Designing a minibinder for a bacterial putative oxidoreductase

This site on a bacterial putative oxidoreductase poses a twofold chemical problem. A strand offers backbone groups that need hydrogen-bond partners, while the neighboring helices present nonpolar side chains that a binder must shield from water.

Target sequence: MSQPLSFVVLGATGGIGSELCRRLAAKGARLTIGGRNESKLAELAAELRAHAYVVDATQGDQVDRLFDEAIRVNGVIHGVAHCVGSLLLKPAHLTSDAEWSATLETNLTSAFFTVRAAARTMMRLGDL

Starting minibinder, 63 residues: SGFFFIRREGNKLYISTEDGEYPVPLDEDGELEIFADYDEEKNELVITLSNDDKSKVVRVSLS

Structure prediction before any mutation:
Amino acid sequence: MSQPLSFVVLGATGGIGSELCRRLAAKGARLTIGGRNESKLAELAAELRAHAYVVDATQGDQVDRLFDEAIRVNGVIHGVAHCVGSLLLKPAHLTSDAEWSATLETNLTSAFFTVRAAARTMMRLGDL
Amino acid sequence: SGFFFIRREGNKLYISTEDGEYPVPLDEDGELEIFADYDEEKNELVITLSNDDKSKVVRVSLS
């Protein structure tokens, strides 16, 4: 008996993330979505009947909770889309050191937390 | 753009980026070390995944 695929999407309210969420939902996937913008996240979750959590992806405990909730609700995670990233769209000569550093820390830290949470929760499926 | 996807296939994990797909060196009993760094010259996140036997480097373009 076929079961729908379960996906976690971080950065779900951004342009790439929201489009991906809609495509996955159209294919019957079960979604657990995370993002920083509460109102956009709620609208997307209602549209797609997704489980949604407000998540700052630079906070490791919040990322871990998102993955734990996905396991709790769906039993399994088949895929994770990391759509977290804030490209600094300013010319380099107009970008302060602080703006660049904050953008880099956000991108690097969130990627680390996503990979760590995925490894922890998706490996453990073999222990069930 | 910083986007990547992690997928499960059986008891194995893969990370997919714009440049390719990389097996995560995991098994049910293995430990995984994760290190993340930034390569300024290439404007890439560099994620190193290693266990006792294997190491993989995943590069995620921020451009």

All structures and outcomes here are computed predictions, and none has been checked by experiment.

In the starting design, the binder's first strand pairs with the target backbone at H78, V80 and H82. Its second, fourth and fifth strands lie against the target's helical surface between W100 and M122. Each variant is made from the current lead, the best design up to that point, and compared with it.

1. What does K56Q do in the binder's sixth strand, where the lysine has no lasting contact with the target? It is predicted to strengthen binding, and the variant becomes the current lead. The glutamine makes no lasting contact either, although binder R8 gains a hydrogen bond to the backbone of target L125. The contacts do not explain how removing this charge helps.

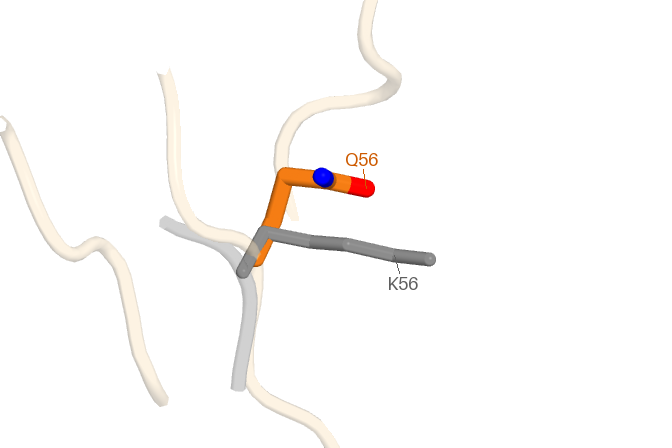
K56Q is shown with the old side chain in gray and the new one in orange; target residues, blue in close-ups, are too distant to appear here. Throughout, dashed lines are the polar contacts of just the one model drawn; the discussion ignores those that don't recur across predictions.

2. Binder R8, in the first strand, touches target H78 and L125, while binder L45, in the fifth, rests against target N107 and L108. How does R8A with L45K fare? Predicted affinity falls, and neither substitution is kept. A8 retains only the backbone pairing with H78. K45 keeps the leucine's neighbors and hydrogen-bonds to the backbone of N107, while contacts elsewhere are both gained and lost. Losing the arginine's reach or placing a charge beside L108 could each be responsible.

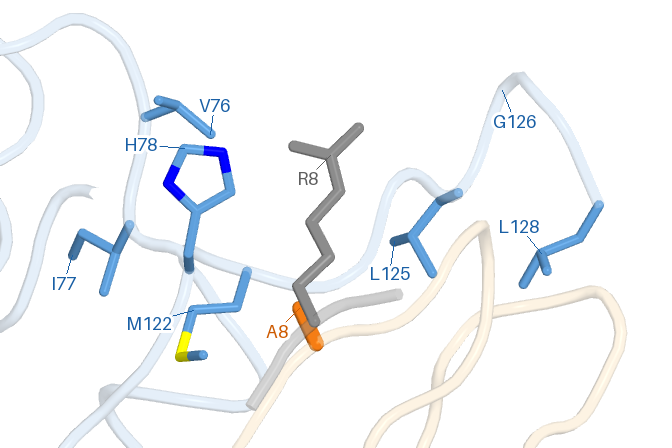
R8A is shown with target residues including H78, M122 and L125.

3. Suppose R8K is combined with G2S. The arginine contacts target H78 and L125, and the loop glycine only grazes target H82, so what follows? The predicted effect is negative, and the current lead stands. Binder S2 gains a hydrogen bond to the backbone of target V84, and K8 holds on to H78 but loses L125. Lysine preserves the charge, so arginine's broad, hydrogen-bonding tip may matter, though a cost from replacing the flexible glycine cannot be excluded.

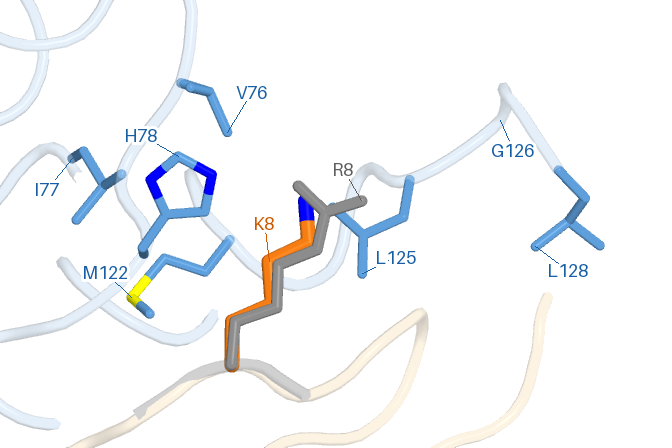
R8K appears near target H78, M122 and L125.

4. Binder S1 has no settled partner, and I47, in the fifth strand, sits against target V115. What comes of S1N together with I47K? The pair is predicted to destabilize the complex severely and is dropped. The binder cannot be placed reliably, so its new contacts are unknown. Burying a lysine's charge against valine is the likelier cause, although neither substitution is tested alone.

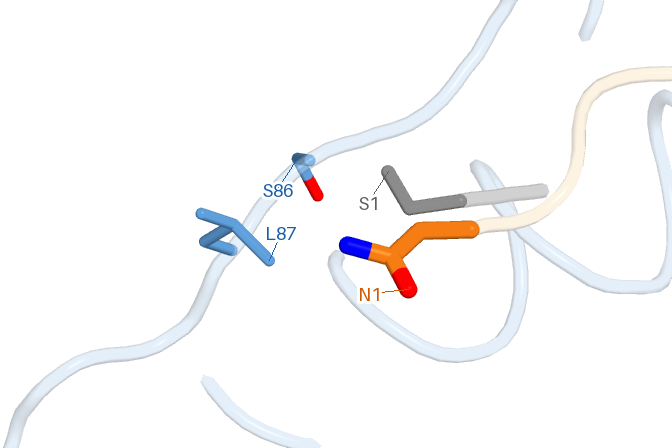
S1N is drawn beside target S86 and L87.

5. In the current lead, F5 of the first strand leans on target A81. How does F5A change matters? Binding is predicted to weaken, so the phenylalanine stays. Alanine only brushes target V80 and A81, and binder R8 loses its hydrogen bond to target L125. A methyl group is probably too small to cover this nonpolar part of the target strand.

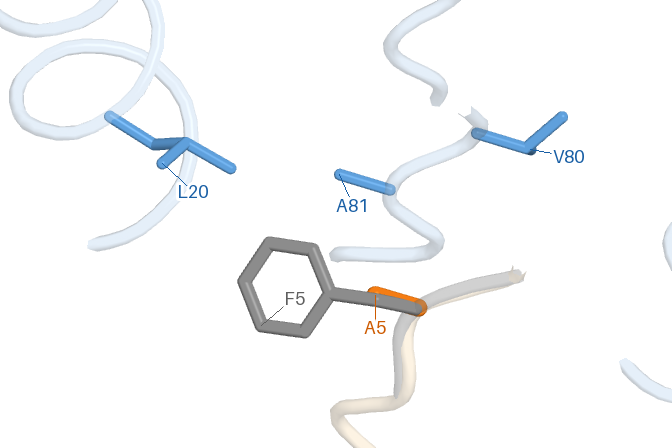
F5A is shown with target L20, V80 and A81.

6. Binder N11 lies in a loop, just within reach of target G126. What is the effect of N11M? Predicted affinity is essentially unchanged, and the substitution is not carried forward. Methionine settles against target G126 and D127, but glycine and aspartate offer little nonpolar surface, which may be why the added contact brings no clear benefit.

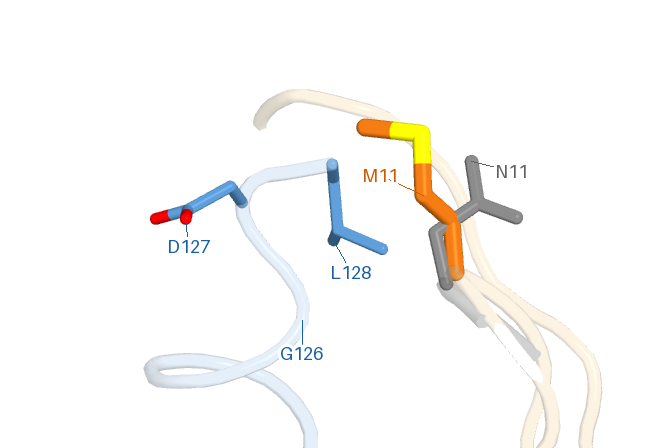
N11M appears alongside target G126, D127 and L128.

7. What if F5M and N11D are made together, replacing the ring that meets target A81 and the amide that skims target G126? The predicted effect is positive, and both enter the current lead. Binder M5 contacts target F7 as well as A81, whereas D11 only grazes target L125. Unlike alanine, methionine is long and flexible, and it may fit this patch better than a rigid ring. The aspartate could also contribute.

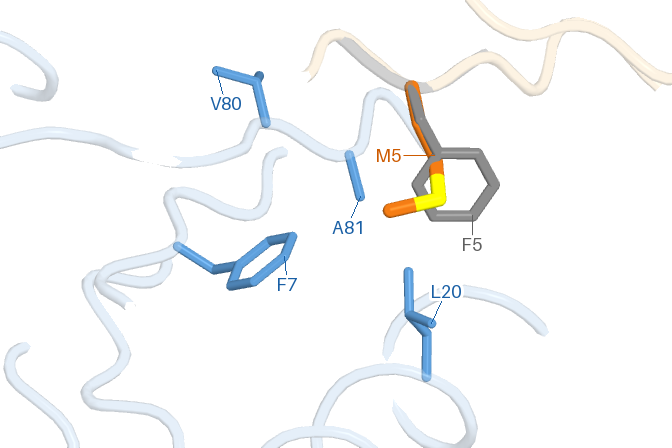
F5M is drawn among target F7, L20, V80 and A81.

8. Binder R8 now pairs with and rests against target H78, while D37, in the fourth strand, lightly touches target L108. Where does R8A with D37L lead? Predicted affinity falls steeply, and the variant is set aside. No dependable bound arrangement emerges. Because variant 2 still adopts one with R8A, the loss of the aspartate may add to the damage, perhaps by affecting the binder's own fold.

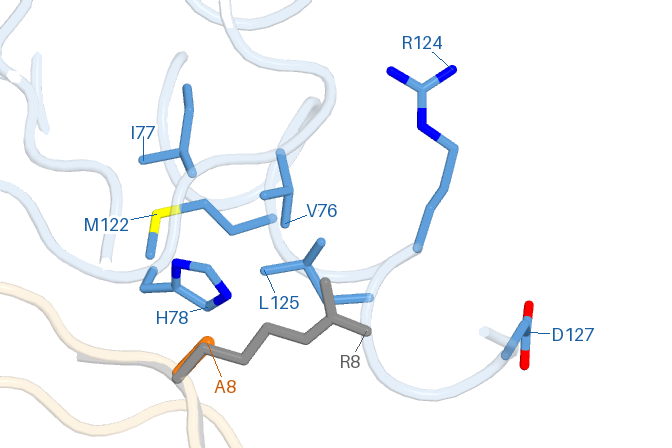
R8A is shown with target residues including H78, M122, R124 and L125.

9. In the binder's second strand, I15 meets target V115, and in its fourth, A36 meets target L108 and F112. How do I15V and A36Y perform together? They are predicted to weaken binding greatly and are not retained. Binder V15 no longer holds its target contact, and Y36 keeps only F112. Contacts shift elsewhere too: some form, but binder F3 loses target L20 and binder I6 loses target A118. Tyrosine may be too bulky for this spot, while the shorter valine may leave a gap.

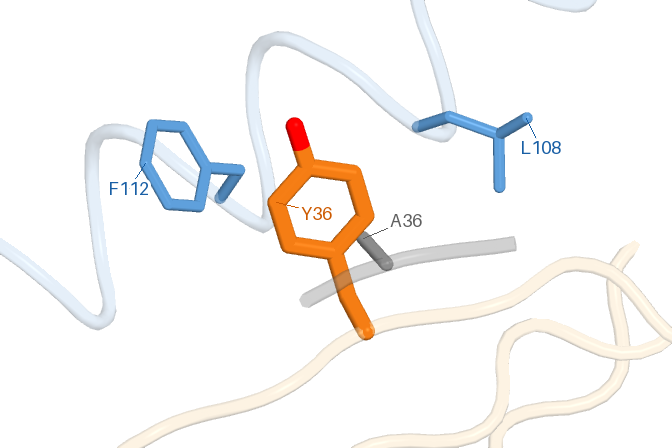
A36Y appears with target L108 and F112.

10. What happens when E31R reverses the charge of a binder loop residue that has no persistent target contact? The predicted effect is about neutral, leaving the current lead in place. R31 also finds no steady partner, which probably explains the tolerance. Binder R8 comes near the like-charged target R124, with no evident net penalty.

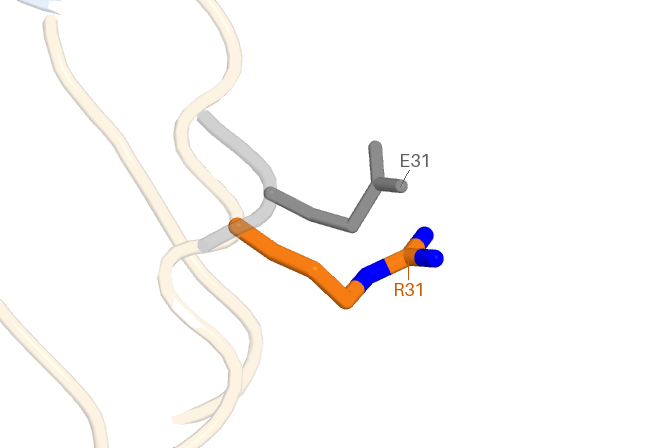
E31R is shown with no target residue near enough to draw.

11. Binder F4, in the first strand, pairs with the backbone of target H82 and nestles among H82, A111, T114 and V115. What results from F4L plus D37S, at the aspartate bordering target L108? The predicted effect is strongly negative, and both are discarded. The complex has no trustworthy modelled structure. Leucine plausibly fails to fill the space that the ring occupies between strand and helix, but D37S may share the blame.

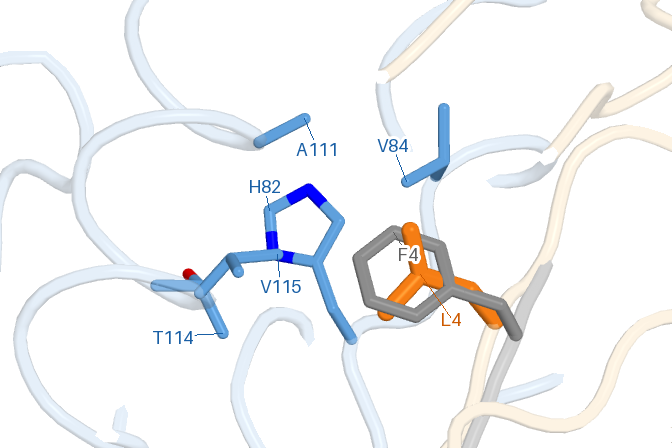
F4L is drawn with target H82, V84, A111, T114 and V115.

12. How does the binder respond to S1F, at its unengaged first residue, combined with A36I, at the alanine against target L108 and F112? A large fall in predicted affinity rules the variant out. Yet contacts grow: binder F1 reaches target G85, I36 adds target A111, and Y38 adds target L108. These gains do not explain the result. Both larger residues tried at position 36 occur in much poorer variants, which suggests crowding, though each comes with another substitution.

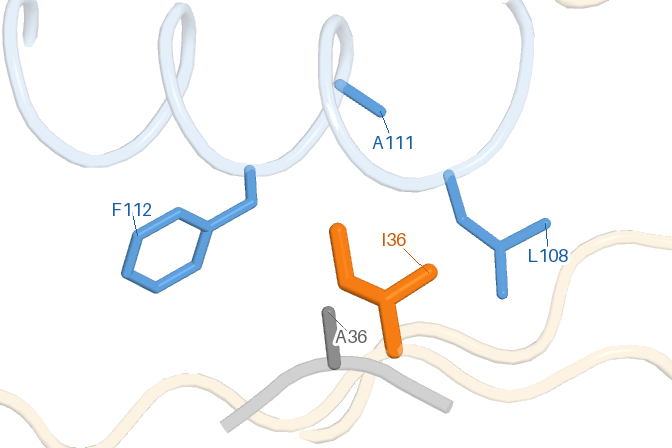
A36I is shown beside target L108, A111 and F112.

13. Binder G2 makes glancing contact with target H82 and V84, as binder D37 does with target L108. What do G2M and D37V bring? They are predicted to destabilize the complex greatly, so the current lead is unchanged. With no reliable placement of the binder, the cause is uncertain. Methionine may need room that glycine does not, or the binder may depend on its aspartate in a way that target contacts do not reveal.

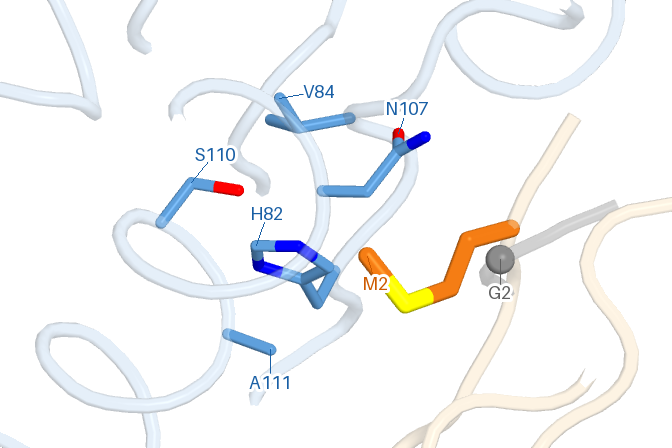
G2M appears among target H82, V84, N107, S110 and A111.

14. Binder R7, in the first strand, only skims target H78, G79 and M122, and binder L32, in a loop, only skims target A119 and M123. What follows from R7W with L32V? Predicted affinity rises, and this variant becomes the current lead. The tryptophan lies against target F7, V32 stays in faint contact with A119, and binder R8 gains target M122. Contact between the aromatic rings is a plausible source of the gain, although the valine's share is not isolated.

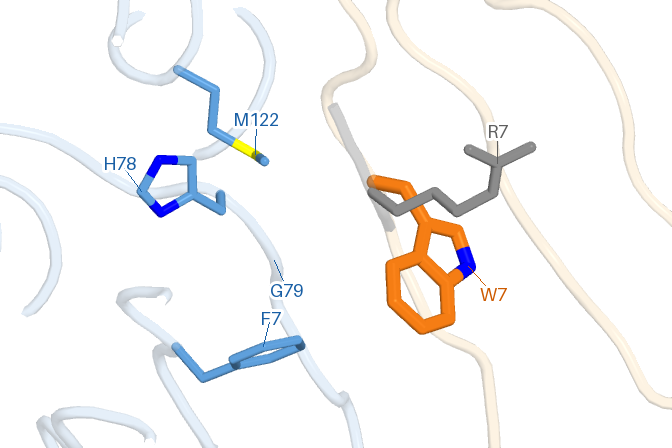
R7W is drawn with target F7, H78, G79 and M122.

15. Just before the first strand, binder F3 covers target I16, L20 and C83. What is the outcome of F3I with D37S, again at the fringe of target L108? Binding is predicted to weaken, and neither is adopted. Binder I3 keeps I16 and C83 but loses L20, while S37 remains marginal, so the shorter reach of isoleucine may be the cost. D37S is compatible with a defined complex here, which hints that F4L matters in variant 11, though the current lead has since changed.

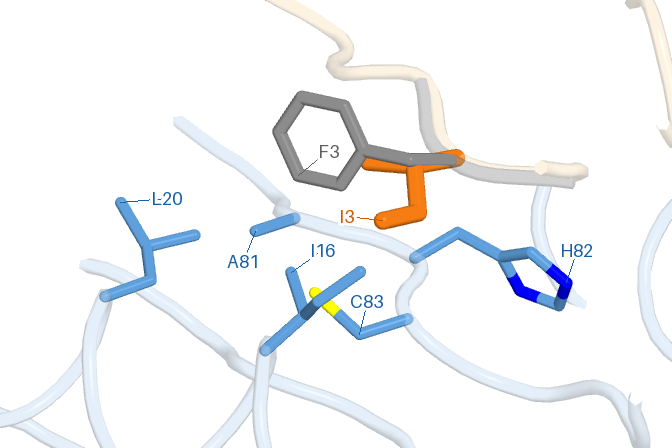
F3I is shown with target I16, L20, A81, H82 and C83.

16. Binder I34, in the fourth strand, contacts target F112, V115 and R116, and binder L45 contacts target N107 and L108. What does trimming both, with I34V and L45A, do? Predicted affinity stays about level, and the current lead is retained. V34 keeps F112 and V115 but gives up R116, and A45 scarcely reaches L108. The lost contacts therefore seem dispensable. If L45K does harm in variant 2, the lysine itself is a likelier reason than the missing leucine.

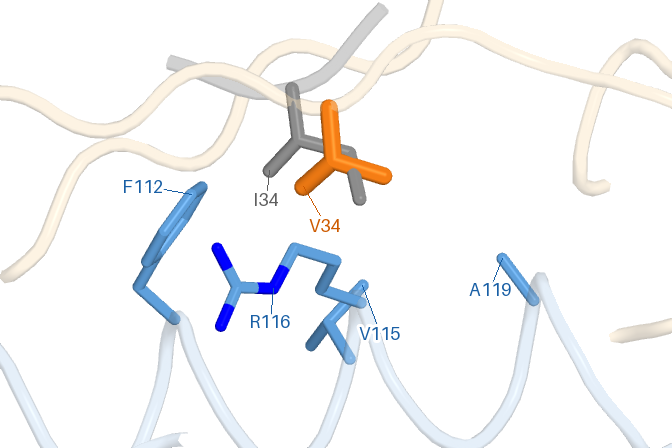
I34V appears next to target F112, V115, R116 and A119.

The best design overall is variant 14, which carries F5M, R7W, N11D, L32V and K56Q. Its predicted binding is far stronger than that of the starting design, and its interface is modelled with confidence.

Final sequence: SGFFMIWREGDKLYISTEDGEYPVPLDEDGEVEIFADYDEEKNELVITLSNDDKSQVVRVSLS

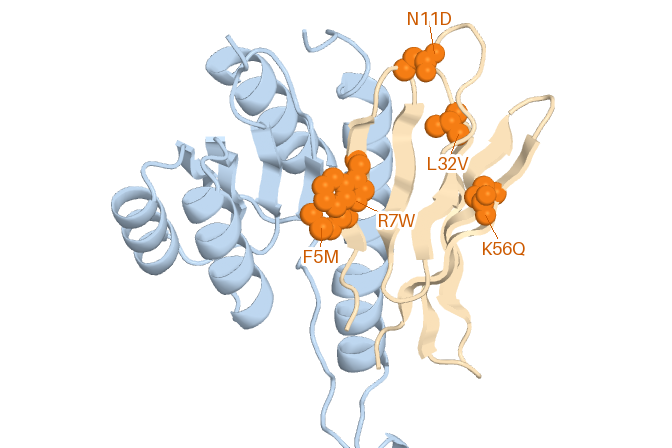
The whole final complex is shown with the target in pale blue, the binder in pale orange and the side chains that differ from the start as orange spheres.

For this target, the predictions favor a binder strand whose positions 4, 6 and 8 pair with the backbone of target H82, V80 and H78, with large nonpolar side chains in and beside that strand. In the best design, binder F3 covers target I16 and L20, F4 and I6 face the helix around target V115, and M5 and W7 meet target F7. Arginine appears preferable to lysine or alanine at position 8. Along the helical surface, the predictions favor nonpolar residues at binder positions 15, 34 and 47 and a small one at 36, while shorter side chains at 34 and 45 are tolerated. Binder Y38, never varied, covers target W100 and L104.

The predictions argue against alanine at binder position 5 and, less certainly because the evidence comes from paired substitutions, against smaller side chains at 3 and 4, bulk at 36 and a charge at 47. They also favor leaving binder G2 and D37 alone, since every variant that replaces either fares worse despite their slight contact with the target.